# Varying a nanobody against a Prevotella pyrophosphokinase

We began with a 115-residue nanobody that the modelling could not seat in any reliable position on its target, the 2-amino-4-hydroxy-6-hydroxymethyldihydropteridine pyrophosphokinase of Prevotella. All structures and binding outcomes here came from computer prediction, and none was measured.

The target: MKVIITLGSNYNQEENIRKAKERLKELFPNICFSEQKWTEPIGIVSDRFLNCIATFETSYPQAIIERYFKQIETELGDSHENHKNGLVRIDIDLIKYGNKTIRDIIWL

The starting nanobody: QLQLVESGGGLVQAGGSMRLSCAASRNIADDYAGWHRQAPGKQRELVAKINDDIKNYADSVKGRFTISRDNTKNTVYLQMNSLKVEDTAVYYCAAFEIELSIWYWGQGTQVTVSS

Predicted complex (target, then binder):
């Protein structure tokens, strides 16, 4: 299954994106990352977001991949409380799984 | 490669309607497609985008503008109703090929809304 995801961060953005990329490479060795892009926050008051798109292939079911993404987010210090306060250390969103579109890329 | 050609722009009275069209040189059903605009002295901004069945609009145009597409004609549309003077801009058709992370842009079409 071909998978497309986004990474986003509005706090310590370069370091948190770097850490997330390292963890994703451990899980998905053939993952490829796009150039990073700075965007203004949408729907919240915060610092700017640093974003990128990543693509990989996997035999894992969607639910398993999403569990891995949540685990990485938690390990990098993200929490429900931080998101309520507009702080996004790292956000890993599933965009496409095979031919199925899961989410829109809001910062496009 | 992908080429995008806009049409349908021009002069319109405030409160009027206009429909923009964007013809694509290939099937773009799997790409993000959208309309951006640039008013004099402002940066280019997203107006509307469509991916699969998911549509998104800038807050300033919600309820007035509708994006749609006809995949059999490789064409994306922007229906603009209840036009305001602040809608005056050059409107650009855009497509984003997600897997390659590549943007394609049209040449733009002028929309002028007069009071």
């Amino acid at each position: 299954m071909k998978v497309i995801i986004t990474l986003g961060s509005n706090y310590n953005q370069e370091e948190n994106i770097r850490k997330a990329k390292e963890r994703l490479k451990e899980l998905f060795p053939n993952i490829c990352f796009s150039e990073q892009k700075w965007t203004e926050p949408i729907g919240i008051v915060s610092d700017r977001f640093l974003n990128c798109i990543a693509t990989f292939e996997t035999s894992y079911p969607q639910a398993i991949i999403e569990r891995y993404f949540k685990q990485i987010e938690t390990e990098l210090g993200d929490s429900h409380e931080n998101h309520k306060n507009g702080l996004v250390r790292i956000d890993i969103d599933l965009i496409k799984y095979g031919n199925k579109t899961i989410r829109d890329i809001i910062w496009l | 490669q992908l080429q995008l050609v806009e049409s349908g722009g021009g002069l319109v009275q405030a409160g009027g309607s206009m429909r923009l069209s964007c013809a694509a040189s290939r099937n773009i059903a799997d790409d993000y497609a959208g309309w951006h605009r640039q008013a004099p002295g402002k940066q280019r901004e997203l107006v509307a985008k469509i991916n699969d069945d998911i549509k998104n609009y800038a807050d300033s145009v919600k309820g007035r503008f509708t994006i749609s597409r006809d995949n059999t004609k490789n064409t994306v549309y922007l229906q603009m109703n209840s036009l305001k003077v602040e809608d005056t801009a050059v409107y650009y058709c855009a497509a984003f090929e997600i897997e390659l992370s590549i943007w394609y842009w049209g040449q733009g079409t002028q929309v002028t809304v007069s009071s």

Residues were numbered sequentially along each chain, without an antibody numbering scheme. Each trial mutated the best design so far, which we will call the template.

## Trial 1: Y32V+N56R

The Y32V+N56R variant was predicted to bind far more strongly, and it became the template. The nanobody now had a definite position. In its CDR2 loop, Arg56 formed a salt bridge with the target's Asp104, while Val32 in CDR1 only grazed the target's Leu108. Arginine supplied a complementary charge, and valine may have relieved crowding, but this trial could not divide the credit.

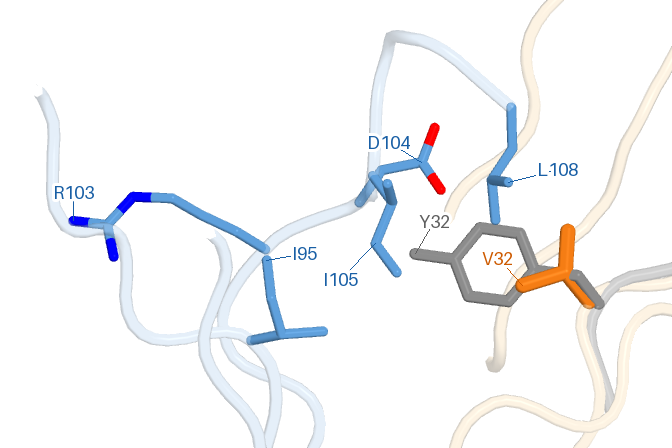
Y32V near target Ile105 and Leu108, with the old side chain gray, the new one orange and target residues blue. These views use one predicted model apiece and draw its polar contacts as dashes; some don't hold up in repeat predictions, and the text doesn't count them.

## Trial 2: K49W+F96L

When introduced into the template, K49W+F96L greatly impaired predicted binding. Lys49 in CDR2 had paired with the target's Asp104 and hydrogen-bonded to its backbone at Ile105 and Leu108. Phe96 in CDR3 had rested against target Ile53 and Leu108. With the charged amine and the phenyl ring both replaced, no convincing complex remained, and either loss could have been responsible.

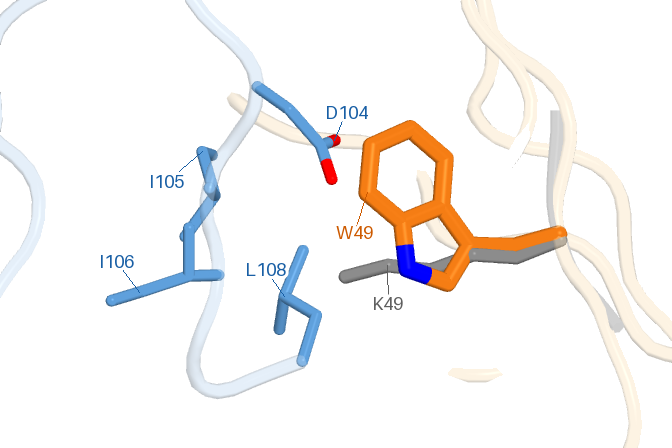
K49W, overlaid on the template's pose, beside target Asp104, Ile105, Ile106 and Leu108.

## Trial 3: D52G

D52G improved computed binding and was carried forward. Asp52 in CDR2 had packed against and hydrogen-bonded to the target's Thr101, which glycine scarcely reached. Its neighbours adjusted: binder Ile54 gained packing on Thr101, and binder Asn51 switched its hydrogen bond from target Asp104 to target Lys96, which lost its salt bridge with binder Asp30. Perhaps glycine's flexible backbone let the loop settle more comfortably.

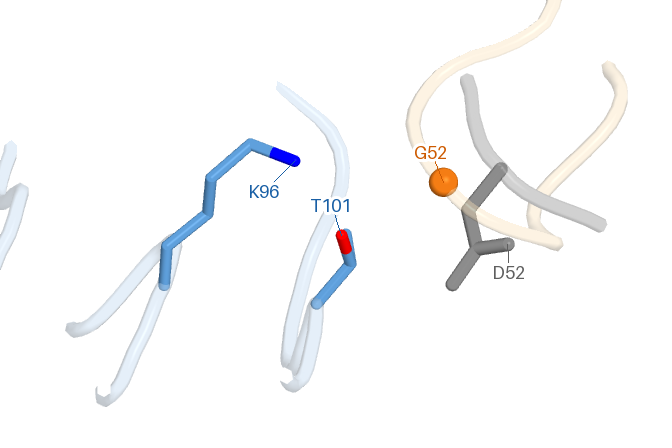
D52G beside target Lys96 and Thr101.

## Trial 4: R56S+S101P

The R56S+S101P variant was expected to bind far less strongly. Serine gave up Arg56's packing and salt bridge with target Asp104, and binder Lys49 lost its hydrogen bond to target Leu108. In CDR3, Pro101 pressed against target Ser34 and Ile53, which Ser101 had only brushed. The missing charge was a plausible cause, though proline could also have strained its loop.

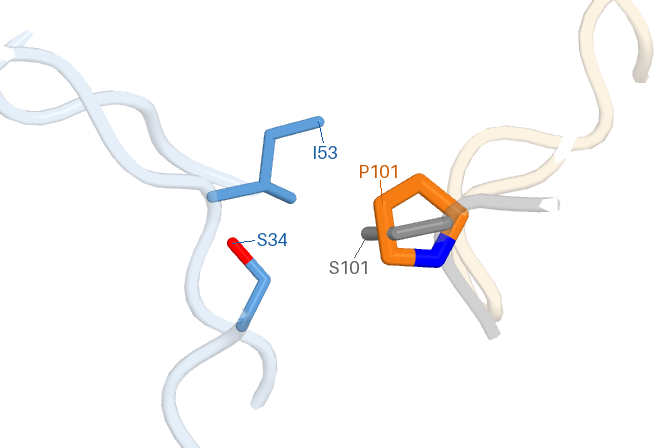
S101P beside target Ser34 and Ile53.

## Trial 5: F96T

Placed in the same template, F96T sharply weakened modelled binding. Phenylalanine had bridged the target's strand residue Ile53 and loop residue Leu108, whereas threonine reached only Leu108. Among several other shifts, binder Glu99 stopped packing against target Lys2. A small, polar side chain apparently could not cover this hydrophobic patch.

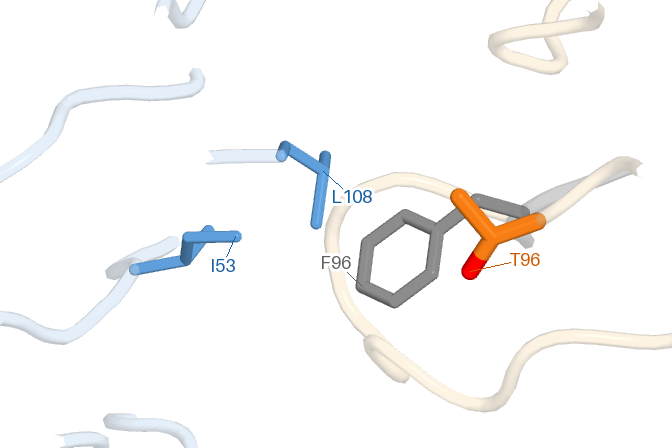
F96T with target Ile53 and Leu108.

## Trial 6: I54F+S101Y

I54F+S101Y impaired predicted binding. Ile54 in CDR2 had lain against target Thr101 and Arg103, and phenylalanine extended that footprint to Ile102 and Asp104. Binder Tyr101 spread over target Phe33, Ser34 and Ile53. Meanwhile, binder Trp103 lost its packing against target Leu108, so the added bulk may have disturbed the fit elsewhere.

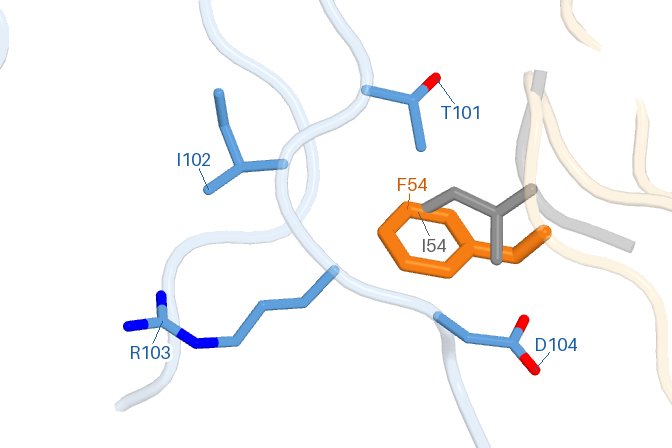
I54F alongside target Thr101, Ile102, Arg103 and Asp104.

## Trial 7: I54Y

The I54Y variant was predicted to bind less strongly. Tyrosine covered the same four target residues as phenylalanine and added a hydrogen bond to the target backbone at Ile102. With either ring, binder Asn51 turned from target Lys96 back to Asp104. The contacts did not clearly explain the decline, though this loop seemed to suit the smaller isoleucine.

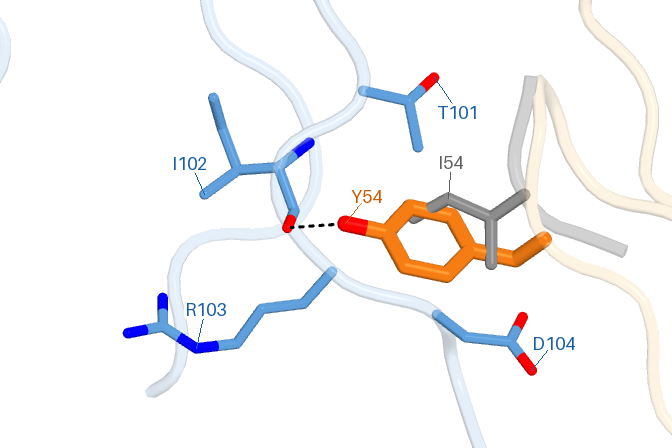
I54Y beside the target stretch from Thr101 to Asp104.

## Trial 8: S101Y

When introduced alone, S101Y reduced computed binding. Tyrosine again replaced serine's light touch with packing against target Phe33, Ser34 and Ile53, but binder Ile98 lost its hold on Ile53. The new contact may have displaced a more useful one, which is why a mutation's neighbours deserve a look too.

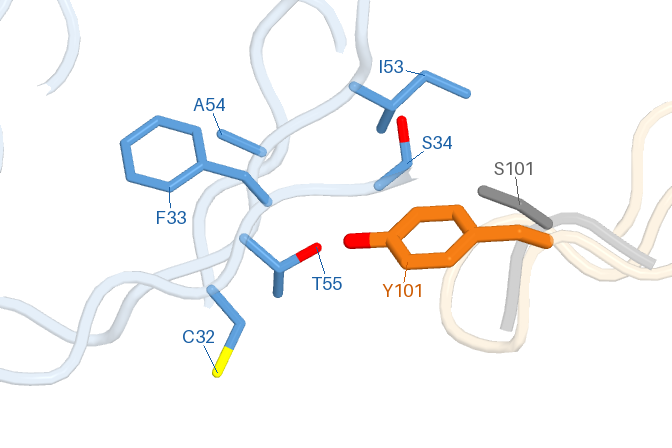
S101Y near target Phe33, Ser34 and Ile53.

## Trial 9: F96W

F96W severely impaired predicted binding. Tryptophan kept phenylalanine's contacts with target Ile53 and Leu108 and also reached Ile105, so the contacts alone offered no explanation. With both a smaller and a larger residue faring badly, we could infer that this site needed a particular shape.

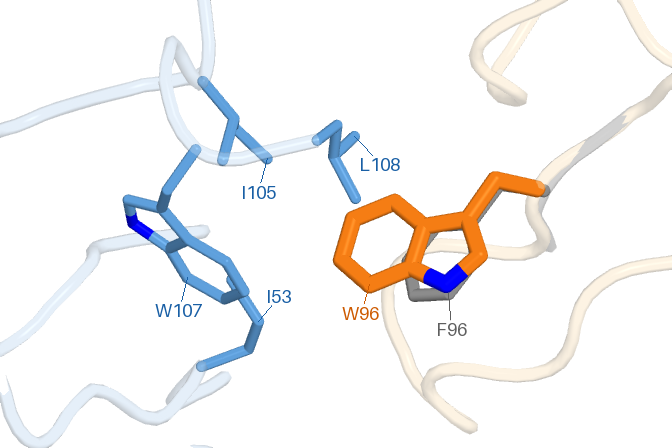
F96W among target Ile53, Ile105, Trp107 and Leu108.

## Trial 10: R56D

The R56D variant was expected to bind less strongly. Where arginine had formed a salt bridge with target Asp104, aspartate put one negative charge beside another. Binder Lys49 also lost its hydrogen bond to the backbone of target Leu108. This single mutation supported the idea that a positive charge belonged at binder position 56.

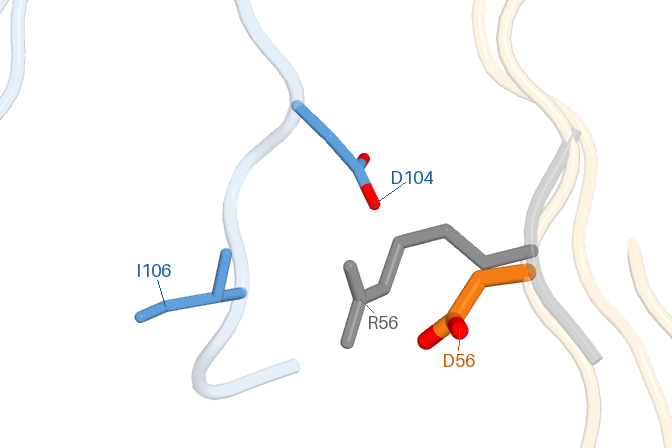
R56D near target Asp104 and Ile106.

## Trial 11: N51E+F96I

Introduced together, N51E+F96I greatly weakened modelled binding. Asn51 had hydrogen-bonded to target Lys96, and Phe96 had spanned target Ile53 and Leu108, but the variant could not be placed reliably. Losing the ring fitted the earlier results at binder position 96, although a glutamate near the target's acidic Asp104 might also have hurt.

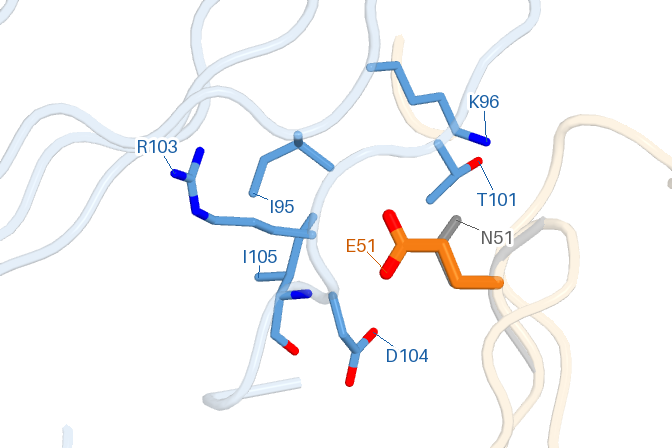
N51E, overlaid on the template's pose, near target Lys96, Thr101 and Asp104.

## Trial 12: N51T

N51T improved predicted binding and joined Y32V, N56R and D52G in the template. Threonine traded asparagine's hydrogen bond with target Lys96 for packing against target Asp104. Binder Ile54 also reached Asp104, and binder Asp30 regained its salt bridge with Lys96. The short, branched side chain may have nestled CDR2 more snugly against the target loop.

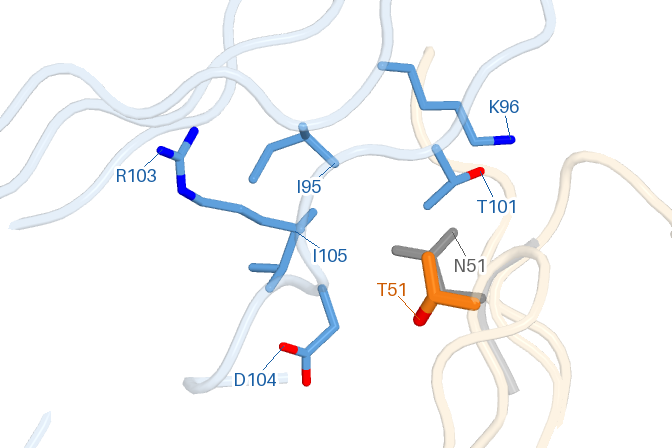
N51T near target Lys96, Thr101 and Asp104.

## Trial 13: W103T

The W103T variant was computed to bind less strongly than this new template. Trp103 in CDR3 had leaned on the target's Leu108, while threonine made no lasting contact. It was probably too short to help bury that leucine.

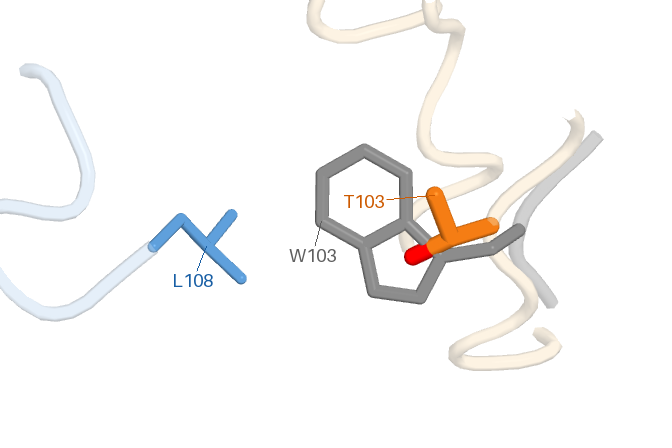
W103T with target Leu108.

## Trial 14: T51L+D53E

When introduced into CDR2, T51L+D53E impaired predicted binding. Leu51 packed against target Thr101 instead of Asp104, and binder Ile54 lost its own contact with Asp104. Neither acidic side chain at binder position 53 engaged the target steadily. That made leucine the likelier cause, though it was not tried alone.

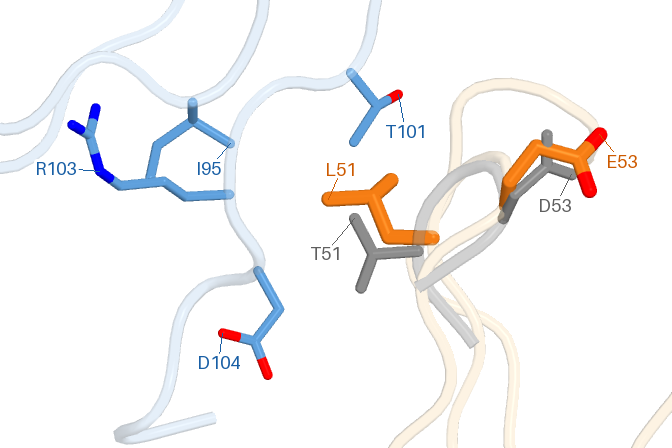
T51L+D53E near target Thr101, Arg103 and Asp104.

## Trial 15: K49I+T51S

K49I+T51S sharply reduced expected binding. The nanobody no longer had a dependable position. Isoleucine's side chain could not replace Lys49's hydrogen bonds to the target backbone at Ile105 and Leu108, and serine offered less surface than threonine to target Asp104. Both trials that removed Lys49 unseated the binder, but each included a second mutation.

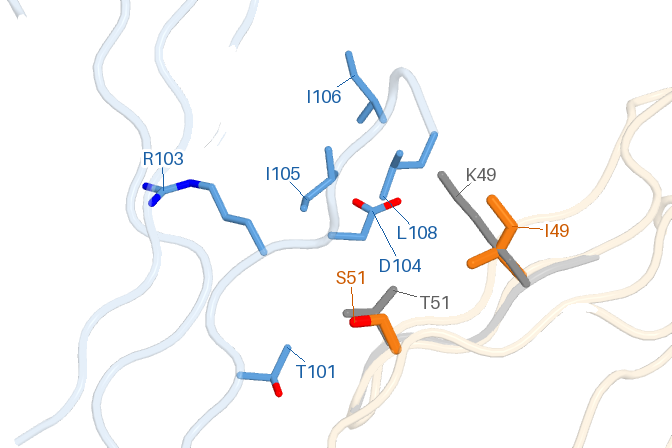
K49I+T51S, overlaid on the template's pose, near target Asp104, Ile105 and Leu108.

## Trial 16: I98G+E99Q

The I98G+E99Q variant was predicted to bind far less strongly. These CDR3 residues had gripped the target's strands: Ile98 lay against target Ile4 and Ile53, while Glu99 packed against target Lys2 and Thr55 and formed a salt bridge with that lysine. No reliable complex was found, presumably because hydrophobic packing, charge pairing or both had been needed.

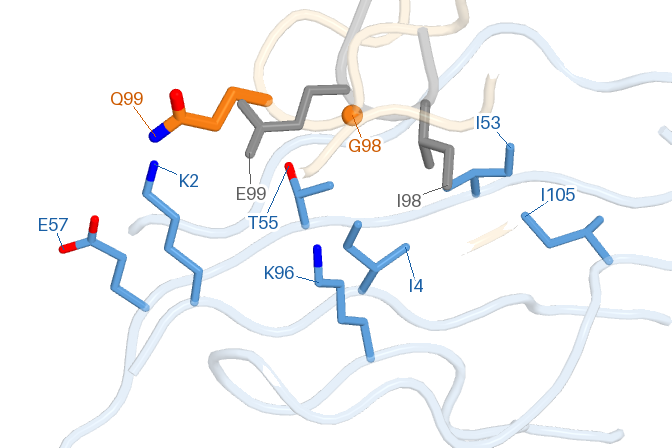
I98G+E99Q with target Lys2, Ile4, Ile53 and Thr55.

## Y32V+N51T+D52G+N56R and what the target wanted

The best design overall came from trial 12. It carried Y32V+N51T+D52G+N56R, had a confidently modelled interface, and was predicted to bind far better than the start.

Its sequence: QLQLVESGGGLVQAGGSMRLSCAASRNIADDVAGWHRQAPGKQRELVAKITGDIKRYADSVKGRFTISRDNTKNTVYLQMNSLKVEDTAVYYCAAFEIELSIWYWGQGTQVTVSS

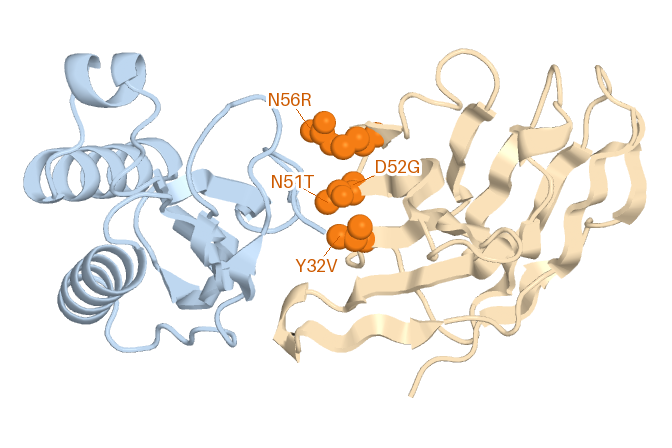
The final complex, with the target pale blue, the binder pale orange and side chains that differ from the start as orange spheres.

Along the target's C-terminal loop, the predictions favored positive charge and compact packing from CDR2. Binder Arg56 paired with target Asp104, and binder Lys49 donated hydrogen bonds to the target backbone. The binder's branched Thr51 and Ile54 lay against that loop, with a flexible glycine at 52, while Asp30 in CDR1 paired with target Lys96.

From CDR3, the predictions favored well-fitted hydrophobic residues: Phe96 across target Ile53 and Leu108, Ile98 against target Ile4 and Ile53, and Trp103 on target Leu108. Beside them, the binder's acidic Glu99 met target Lys2. The evidence for binder Lys49, Ile98 and Glu99 came only from paired mutations.

The predictions argued against replacing binder Phe96, shrinking Trp103, putting an acid at 56, or adding aromatic bulk at binder positions 54 and 101. On this surface, they favored matching shape and charge over simply touching more of the target.